Antibody mutants against a bacterial V-type ATP synthase subunit F

A glutamate sat on a helix of the target, subunit F of a bacterial V-type ATP synthase, its negative charge flanked by leucine and valine side chains. Just past it ran a loop of serine, alanine and leucine, and an antibody Fv was modelled across both.

Target sequence: MKIFCISDNIDTNIGLRLAGVDGIVVHEREEVLKAIEEARKDKELGILIITRKLAQLVPEVIDELKLSASLPLVVEIPDRHLKKDEDNDYITRYVRDSIGIKV

Starting antibody: VH: QVQLVQSGAEVKKPGASVKVSCKASGYTFTNDFMHWVRQAPGQGLEWMGYIFPGAGITKYAQNFQDRVTMTRDTSISTAYMELSRLRSDDTAVYYCARLLSFTSRDENNYWGQGTTVTVSS VL: DIVMSQSPSSLSASVGDRVTITCKSSQSLFSPLEKDNALAWYQQKPGKSPKLLIYWADNLKSGVPDRFSGSGSGTDFTLTISSLQPEDFATYYCQQYRVGITFGQGTKLEIK

Predicted structure:
């Protein structure tokens, strides 16, 4: 199952890339909308991860995606900066626990 | 050609459970949602929930949240719906279905033949 | 949840008649993402599973006769059968798929 991450910070993006999850870093509403639109073009995409700060910029879009029976499945993750020595597996475990699949 | 073939009719007593199966063919079972919809005699269609077989992720309608379990076996392309603590008003035809995808403009819509579940003392 | 209300609940008509069935939703079915209305119409005959007629409010499913048409947007939608045939006597359901899934209560179309 293919996974893509839209995050508001480089630490989240780096942590997920180390776990094999592709992603981008964006900051503004228009960038988030474009990133979601581009991600949805990939018919193999199963999971779209988004940080909660960014989800709050586009709540109408996130609500529609989360509540419809459609792919990708949307997972909101916390707006955290990983500590230097923190396990980069944290975000992967969070996603796994939130939707019940292995990443 | 897409087909959804359901298990046969069931007669149950109140308080029992029923498990209906739905075997899928003609498409990649793990790539699309499987919905369950029921219809009581003379009544309309009632959505019960879905499973996404690729991940085993489920969502249940609020009225069924406490009593329904949806599972699948990807090795035999089969979805299951189990309804527990049956009541007489659970008497219905139960359908599995592939419903329209919100993210796709195709017209894919396929229903199983239905499974009659009768709950009587 | 989005509530779907159909009107009328039942209808008697003759072969050759033009029939309209309406469906109202408690919230707009227009998706800003898809730029379209997530509304479907189904036909169901006794003892049979539902069959899709119309999707995205006004798109006719392939193989469905062109006497069937859908229209409307937002919260108000209409299924039209331009000239009834004997095989059109059935129950019709609208269904939204914008936010979860909800069916209308159905409209039974009977022969006069």
């Amino acid at each position: 199952m293919k996974i893509f991450c839209i995050s508001d910070n480089i630490d989240t993006n780096i942590g997920l890339r180390l776990a094999g999850v592709d992603g981008i870093v964006v900051h503004e509403r228009e960038e988030v909308l474009k990133a979601i639109e581009e991600a949805r073009k990939d018919k193999e995409l199963g999971i779209l991860i988004i940080t909660r700060k960014l989800a709050q910029l586009v709540p109408e879009v996130i609500d529609e995606l989360k509540l419809s029976a459609s792919l990708p499945l949307v997972v909101e993750i916390p707006d955290r900066h990983l500590k230097k020595d923190e396990d980069n597996d944290y975000i992967t475990r969070y996603v796994r626990d939130s939707i019940g699949i292995k990443v | 050609q897409v087909q959804l073939v359901q298990s046969g009719a069931e007669v149950k007593k109140p308080g029992a459970s029923v498990k209906v199966s739905c075997k899928a063919s003609g498409y990649t079972f793990t790539n699309d949602f499987m919905h369950w919809v029921r219809q009581a005699p003379g009544q309309g269609l009632e959505w019960m929930g879905y499973i996404f077989p690729g991940a085993g992720i489920t969502k249940y309608a609020q009225n069924f949240q406490d009593r329904v379990t949806m599972t699948r076996d990807t090795s035999i392309s089969t979805a299951y719906m189990e309804l527990s603590r049956l009541r007489s008003d659970d008497t219905a035809v139960y359908y599995c279905a592939r419903l329209l995808s919100f993210t796709s403009r195709d017209e894919n819509n396929y229903w199983g033949q239905g499974t009659t579940v009768t709950v009587s003392s | 949840d989005i509530v779907m209300s159909q009107s009328p609940s039942s209808l008697s008509a003759s072969v050759g008649d033009r029939v309209t069935i309406t469906c109202k939703s408690s919230q707009s079915l227009f998706s800003p993402l898809e730029k379209d209305n997530a509304l479907a119409w189904y036909q169901q005959k006794p003892g049979k599973s539902p069959k899709l007629l119309i999707y995205w409010a006004d798109n006719l499913k392939s193989g469905v006769p062109d006497r069937f048409s859908g229209s409307g947007s937002g919260t108000d939608f209409t299924l039209t059968i331009s000239s009834l045939q004997p095989e059109d006597f059935a129950t019709y359901y609208c269904q939204q798929y914008r936010v979860g899934i909800t069916f209308g209560q159905g409209t039974k179309l009977e022969i006069k």

All structures and effects on binding described here came from computation, and none was measured in the lab. Residues are numbered sequentially along each chain, not by an antibody scheme. Each mutant was made from, and compared with, the best design so far, called the reference.

With light-chain R98N, predicted binding was reduced. Arg98, in CDR-L3, had lain against that helical glutamate, target Glu64, and formed a salt bridge with it. Asparagine is neutral and much shorter, so it probably could supply neither the charge nor the reach, although the mutant could not be placed reliably enough to tell.

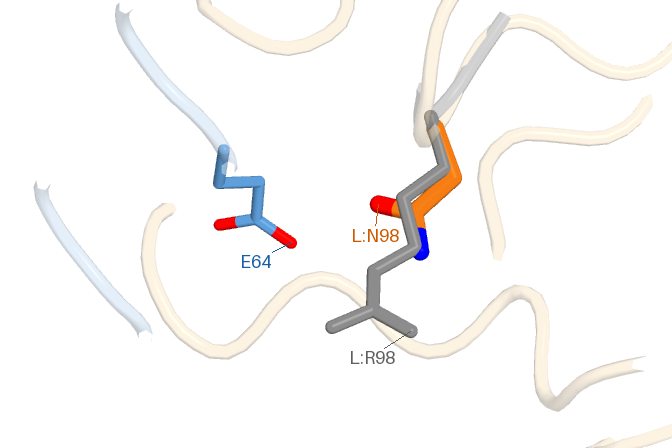
Light-chain R98N, laid onto the reference pose beside target Glu64, with the old side chain in gray, the new one in orange and the target in blue. These views use one predicted model apiece and draw its polar contacts as dashes; the text counts only contacts that most of the models share.

Heavy-chain T103L had a negative predicted effect. In CDR-H3, Thr103 had rested on target Ser70 and made a hydrogen bond to the backbone of target Leu71. The leucine's position was uncertain, but a larger side chain with no hydroxyl may be a poor partner for exposed loop backbone.

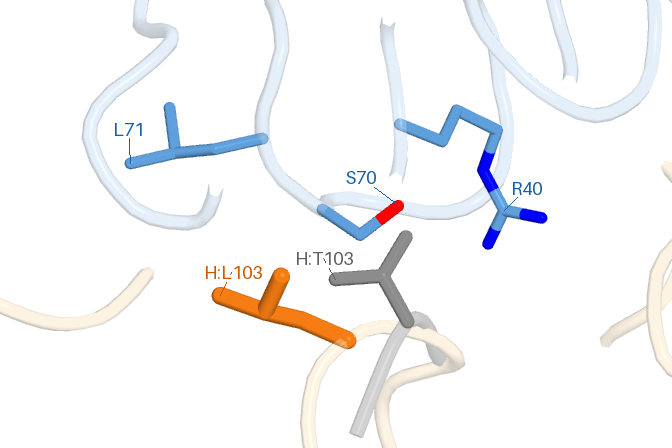
Heavy-chain T103L with target Arg40, Ser70 and Leu71.

Heavy-chain I57M left predicted binding about the same. Ile57, in CDR-H2, had touched a hydrophobic cluster of target Leu73, Ile99 and Ile101, of which methionine kept only Leu73. Meanwhile heavy-chain Phe52 gained contact with target Leu73, and heavy-chain Lys59 with target Leu67. The gains may have offset the losses, and the reference kept its isoleucine.

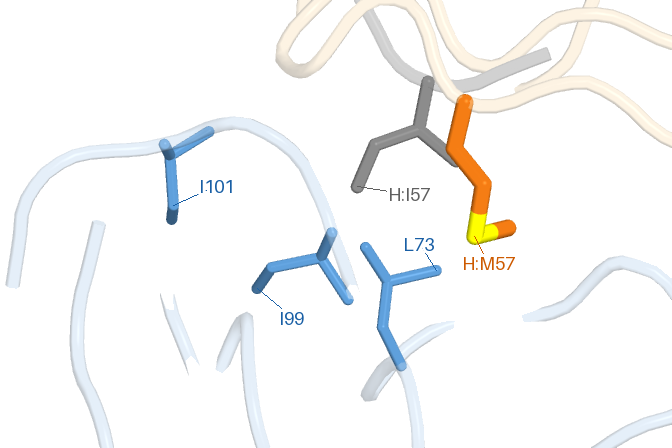
Heavy-chain I57M with target Leu73, Ile99 and Ile101.

Computed binding went down with heavy-chain F52H. Phe52, also in CDR-H2, had set its ring against target Met1 and Leu71. Histidine offers a smaller, more polar ring, which plausibly suited these greasy side chains less well. There was no dependable model of its contacts.

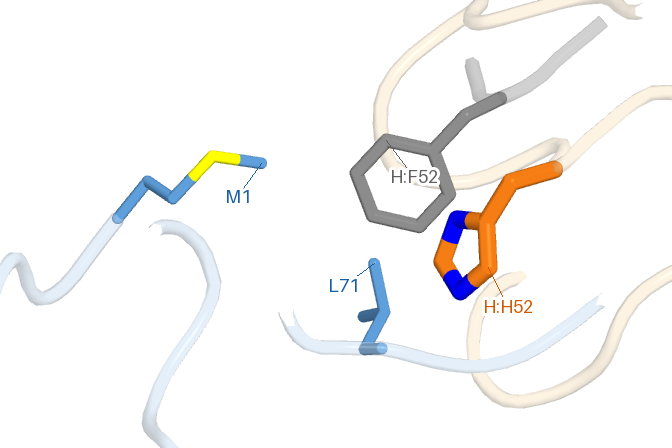
Heavy-chain F52H beside target Met1 and Leu71.

For light-chain R98Y, the predicted effect was negative. Tyrosine is large and can form hydrogen bonds, but it has no positive charge to replace the salt bridge from arginine to target Glu64. Its placement was unresolved, though the outcome suggested that bulk alone was not enough here.

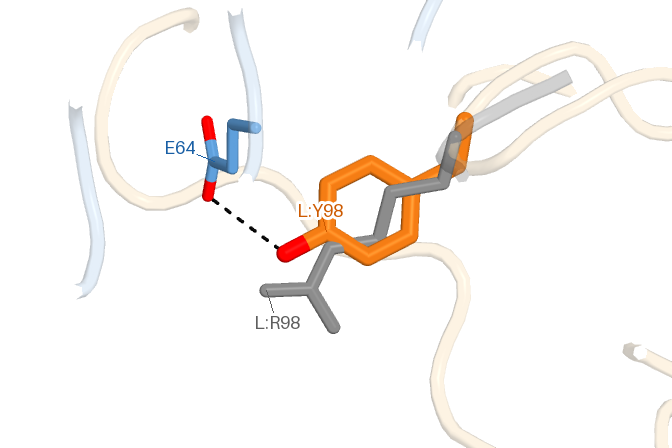
Light-chain R98Y beside target Glu64.

Light-chain R98H reduced predicted binding. Although often grouped with the basic residues, histidine is mostly uncharged near neutral pH and is shorter than arginine. The pairing with target Glu64 was presumably lost again, but the modelled arrangement was too uncertain to confirm it.

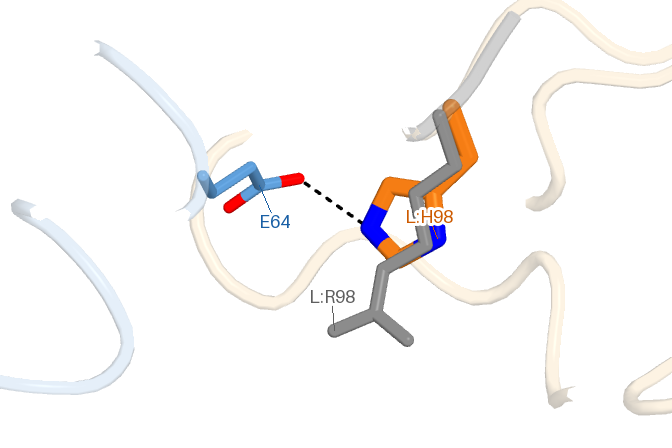
Light-chain R98H beside target Glu64.

With light-chain E34W, computed binding went down, and the starting design remained the reference. Glu34, in CDR-L1, had formed a salt bridge with target Arg40. Tryptophan removed the charge and brought in a big, rigid ring system that may have been hard to accommodate. Where the ring would settle was unclear.

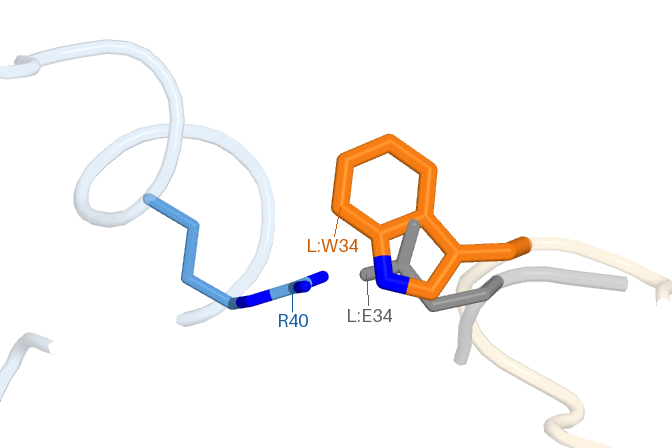
Light-chain E34W, laid onto the reference pose beside target Arg40.

Heavy-chain F102L improved predicted binding and became the new reference. Leucine at this CDR-H3 position lay against target Glu64 and Ser68, just as phenylalanine had. Elsewhere, heavy-chain Phe52 lost touch with target Met1, and heavy-chain Thr103 lost its hydrogen bond to target Leu71. The contacts therefore did not explain the gain, though a smaller side chain may have fitted more easily at the end of the helix.

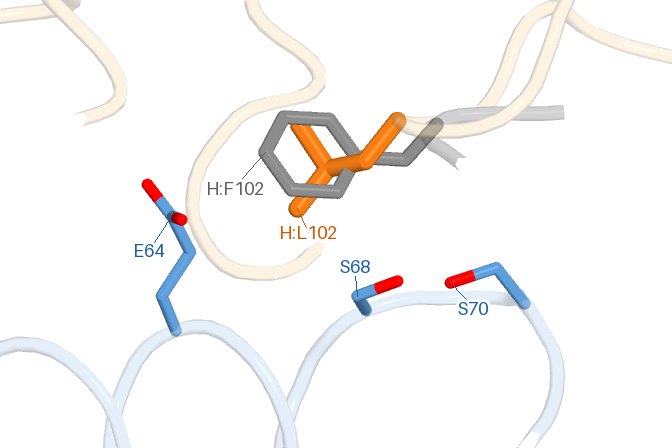
Heavy-chain F102L with target Glu64, Ser68 and Ser70.

Light-chain R98S had a strongly negative predicted effect. Serine is tiny and neutral, with little to offer in place of arginine's long, charged reach toward target Glu64, and the mutant gave no trustworthy pose. Asparagine, tyrosine, histidine and serine differ widely in size and shape, so the missing positive charge was the simplest explanation for them all.

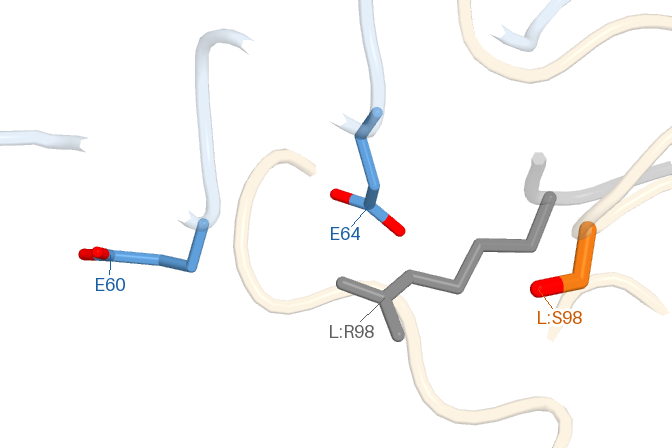
Light-chain R98S with target Glu60 and Glu64.

Computed binding fell sharply with light-chain L33H. This CDR-L1 leucine had nestled among target Arg40, Val61 and Leu65, on neighbouring helices. Valine, leucine and the hydrocarbon stem of an arginine make a largely nonpolar surface, where burying a polar ring would probably be costly. The histidine itself could not be located with confidence.

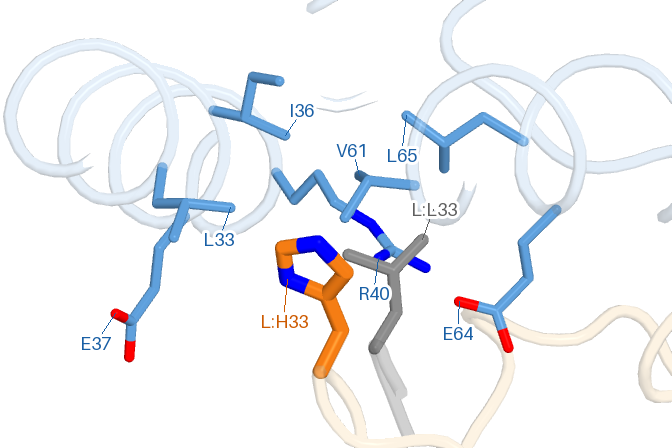
Light-chain L33H with the target's own Leu33, Ile36, Glu37, Arg40, Val61, Glu64 and Leu65.

Heavy-chain F33L greatly improved predicted binding and joined F102L in the reference. In CDR-H1, the leucine covered the same target residues as the phenylalanine had: Ala69, Ser70 and Leu71. The differences lay around it. Heavy-chain Asn31 gained a hydrogen bond to the backbone of target Met1, and heavy-chain Phe52 picked up target Met1 and Gly46. Light-chain Arg98 gave up its packing against target Glu64, though not the salt bridge, and light-chain Val99 came away from target Leu67. One reading is that removing the ring let the heavy chain settle closer around the target loop.

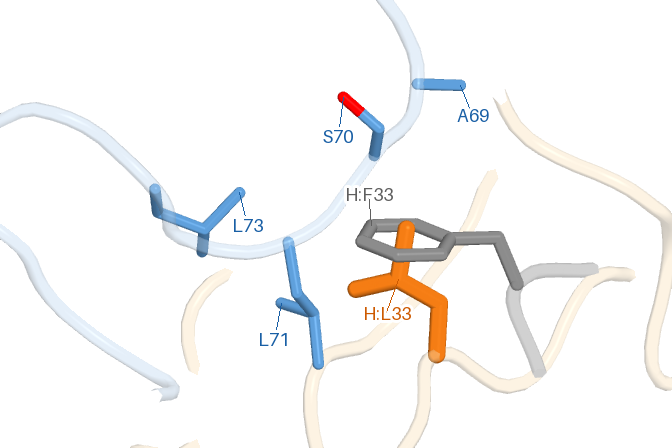
Heavy-chain F33L with target Ala69, Ser70, Leu71 and Leu73.

Predicted binding was essentially unchanged by heavy-chain T103D. In the reference, Thr103 had by now regained its hydrogen bond to the backbone of target Leu71, whereas aspartate only grazed target Arg40, Lys43, Ser70 and Leu71. A negative charge near those basic residues may have made up for the lost bond. Together with the earlier leucine mutant, this hinted at a preference for small, polar side chains. Threonine stayed.

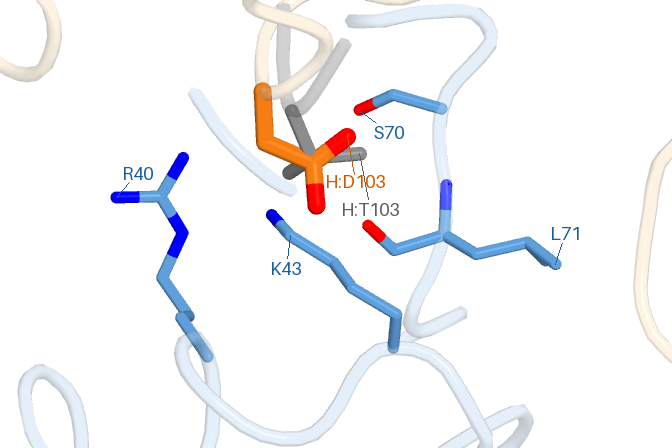
Heavy-chain T103D with target Arg40, Lys43, Ser70 and Leu71.

Light-chain E34M had a positive predicted effect and was carried forward. The salt bridge to target Arg40 gave way to a methionine lying against the same arginine. Heavy-chain Thr103 also gained packing and a backbone hydrogen bond with Arg40, and light-chain Leu33 gained a backbone hydrogen bond to target Glu64. In exchange, heavy-chain Asn31 lost its bond to target Met1, and heavy-chain Ser101 its contact with target Ser70. Since methionine and tryptophan both removed the charge, shape probably separated them: a slim, flexible chain can follow an arginine where a rigid ring may not. They were, however, tried on different references.

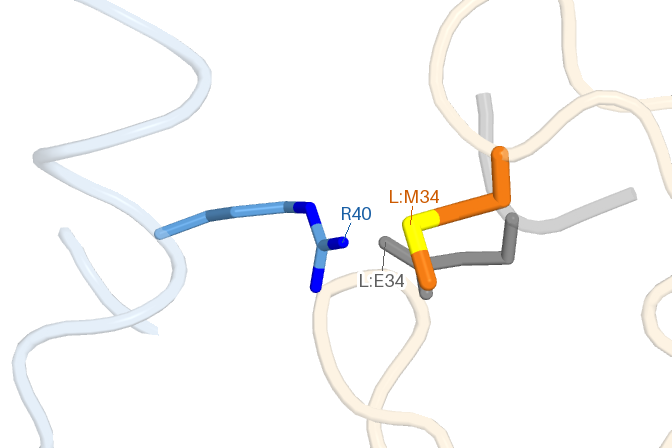
Light-chain E34M beside target Arg40.

With heavy-chain F52Y, computed binding held about level, so phenylalanine was retained. Both rings lay against target Met1, Gly46, Leu71 and Leu73, and in the mutant heavy-chain Thr103 added a contact with target Ser70. Unlike histidine, tyrosine preserves the six-membered carbon ring, which seemed to be what this patch favored.

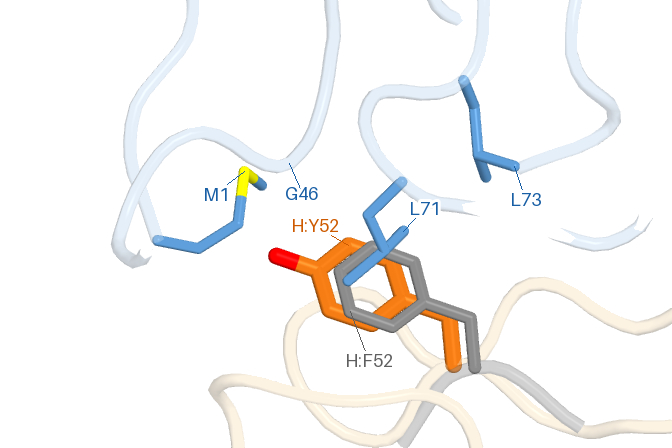
Heavy-chain F52Y with target Met1, Gly46, Leu71 and Leu73.

The predicted effect of light-chain I101V was neutral. The CDR-L3 isoleucine had leaned on target Ala69, which valine, one carbon smaller, scarcely reached. That contact apparently contributed little, and the mutation was not kept.

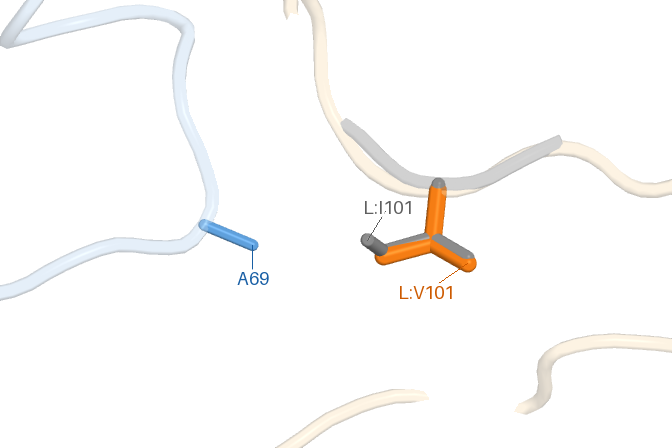
Light-chain I101V beside target Ala69.

Heavy-chain N31S made no appreciable difference to predicted binding and was set aside. Asn31, in CDR-H1, now only brushed target Met1, Lys43, Glu44 and Leu71, and serine made similarly faint contact with Lys43 and Leu71. There was probably little to gain or lose between small polar residues so loosely engaged.

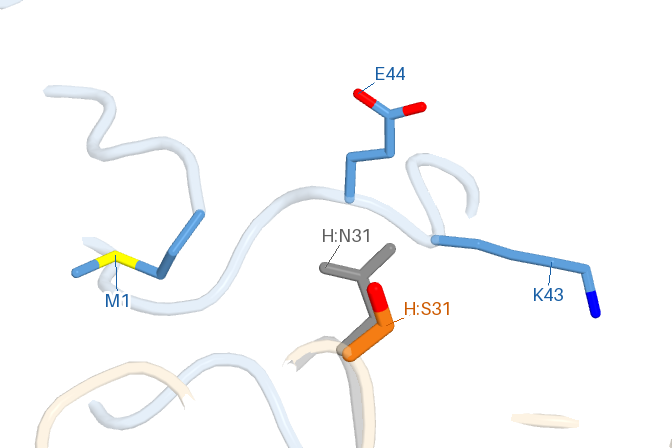
Heavy-chain N31S with target Met1, Lys43 and Glu44.

The best design overall combined heavy-chain F33L/F102L with light-chain E34M. Its predicted binding was greatly improved over the start, and its interface was modelled with confidence.

Final antibody: VH: QVQLVQSGAEVKKPGASVKVSCKASGYTFTNDLMHWVRQAPGQGLEWMGYIFPGAGITKYAQNFQDRVTMTRDTSISTAYMELSRLRSDDTAVYYCARLLSLTSRDENNYWGQGTTVTVSS VL: DIVMSQSPSSLSASVGDRVTITCKSSQSLFSPLMKDNALAWYQQKPGKSPKLLIYWADNLKSGVPDRFSGSGSGTDFTLTISSLQPEDFATYYCQQYRVGITFGQGTKLEIK

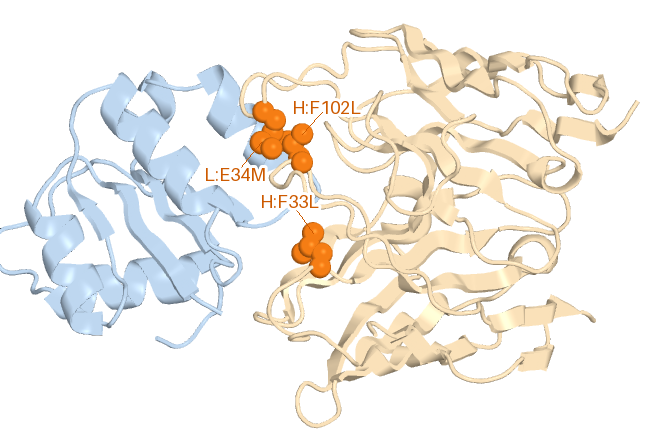
The whole final complex, with the target in pale blue, the antibody in pale orange and the side chains that differ from the start as orange spheres.

Along the target's helices, the predictions favored a long, positive side chain at light-chain position 98, where arginine paired with target Glu64, and a nonpolar leucine at light-chain position 33 against target Arg40, Val61 and Leu65. Not every target charge needed an opposite one, since methionine at light-chain position 34 outranked glutamate beside Arg40. Hydrogen bonds from light-chain Ser31 to target Glu64 and from light-chain Gly100 to target Leu67, and a salt bridge from heavy-chain Asp106 to target Lys43, were also present but went untested.

Around the target loop from Ser68 to Leu71, the predictions favored leucine over phenylalanine at heavy-chain positions 33 and 102, and a small polar residue at heavy-chain position 103. The hydrophobic patch of target Met1, Leu71 and Leu73 was served equally well by phenylalanine or tyrosine at heavy-chain position 52. The computed results argued against removing the charge of light-chain Arg98, putting histidine on either nonpolar patch, or adding bulk in the form of leucine at heavy-chain position 103 or tryptophan at light-chain position 34.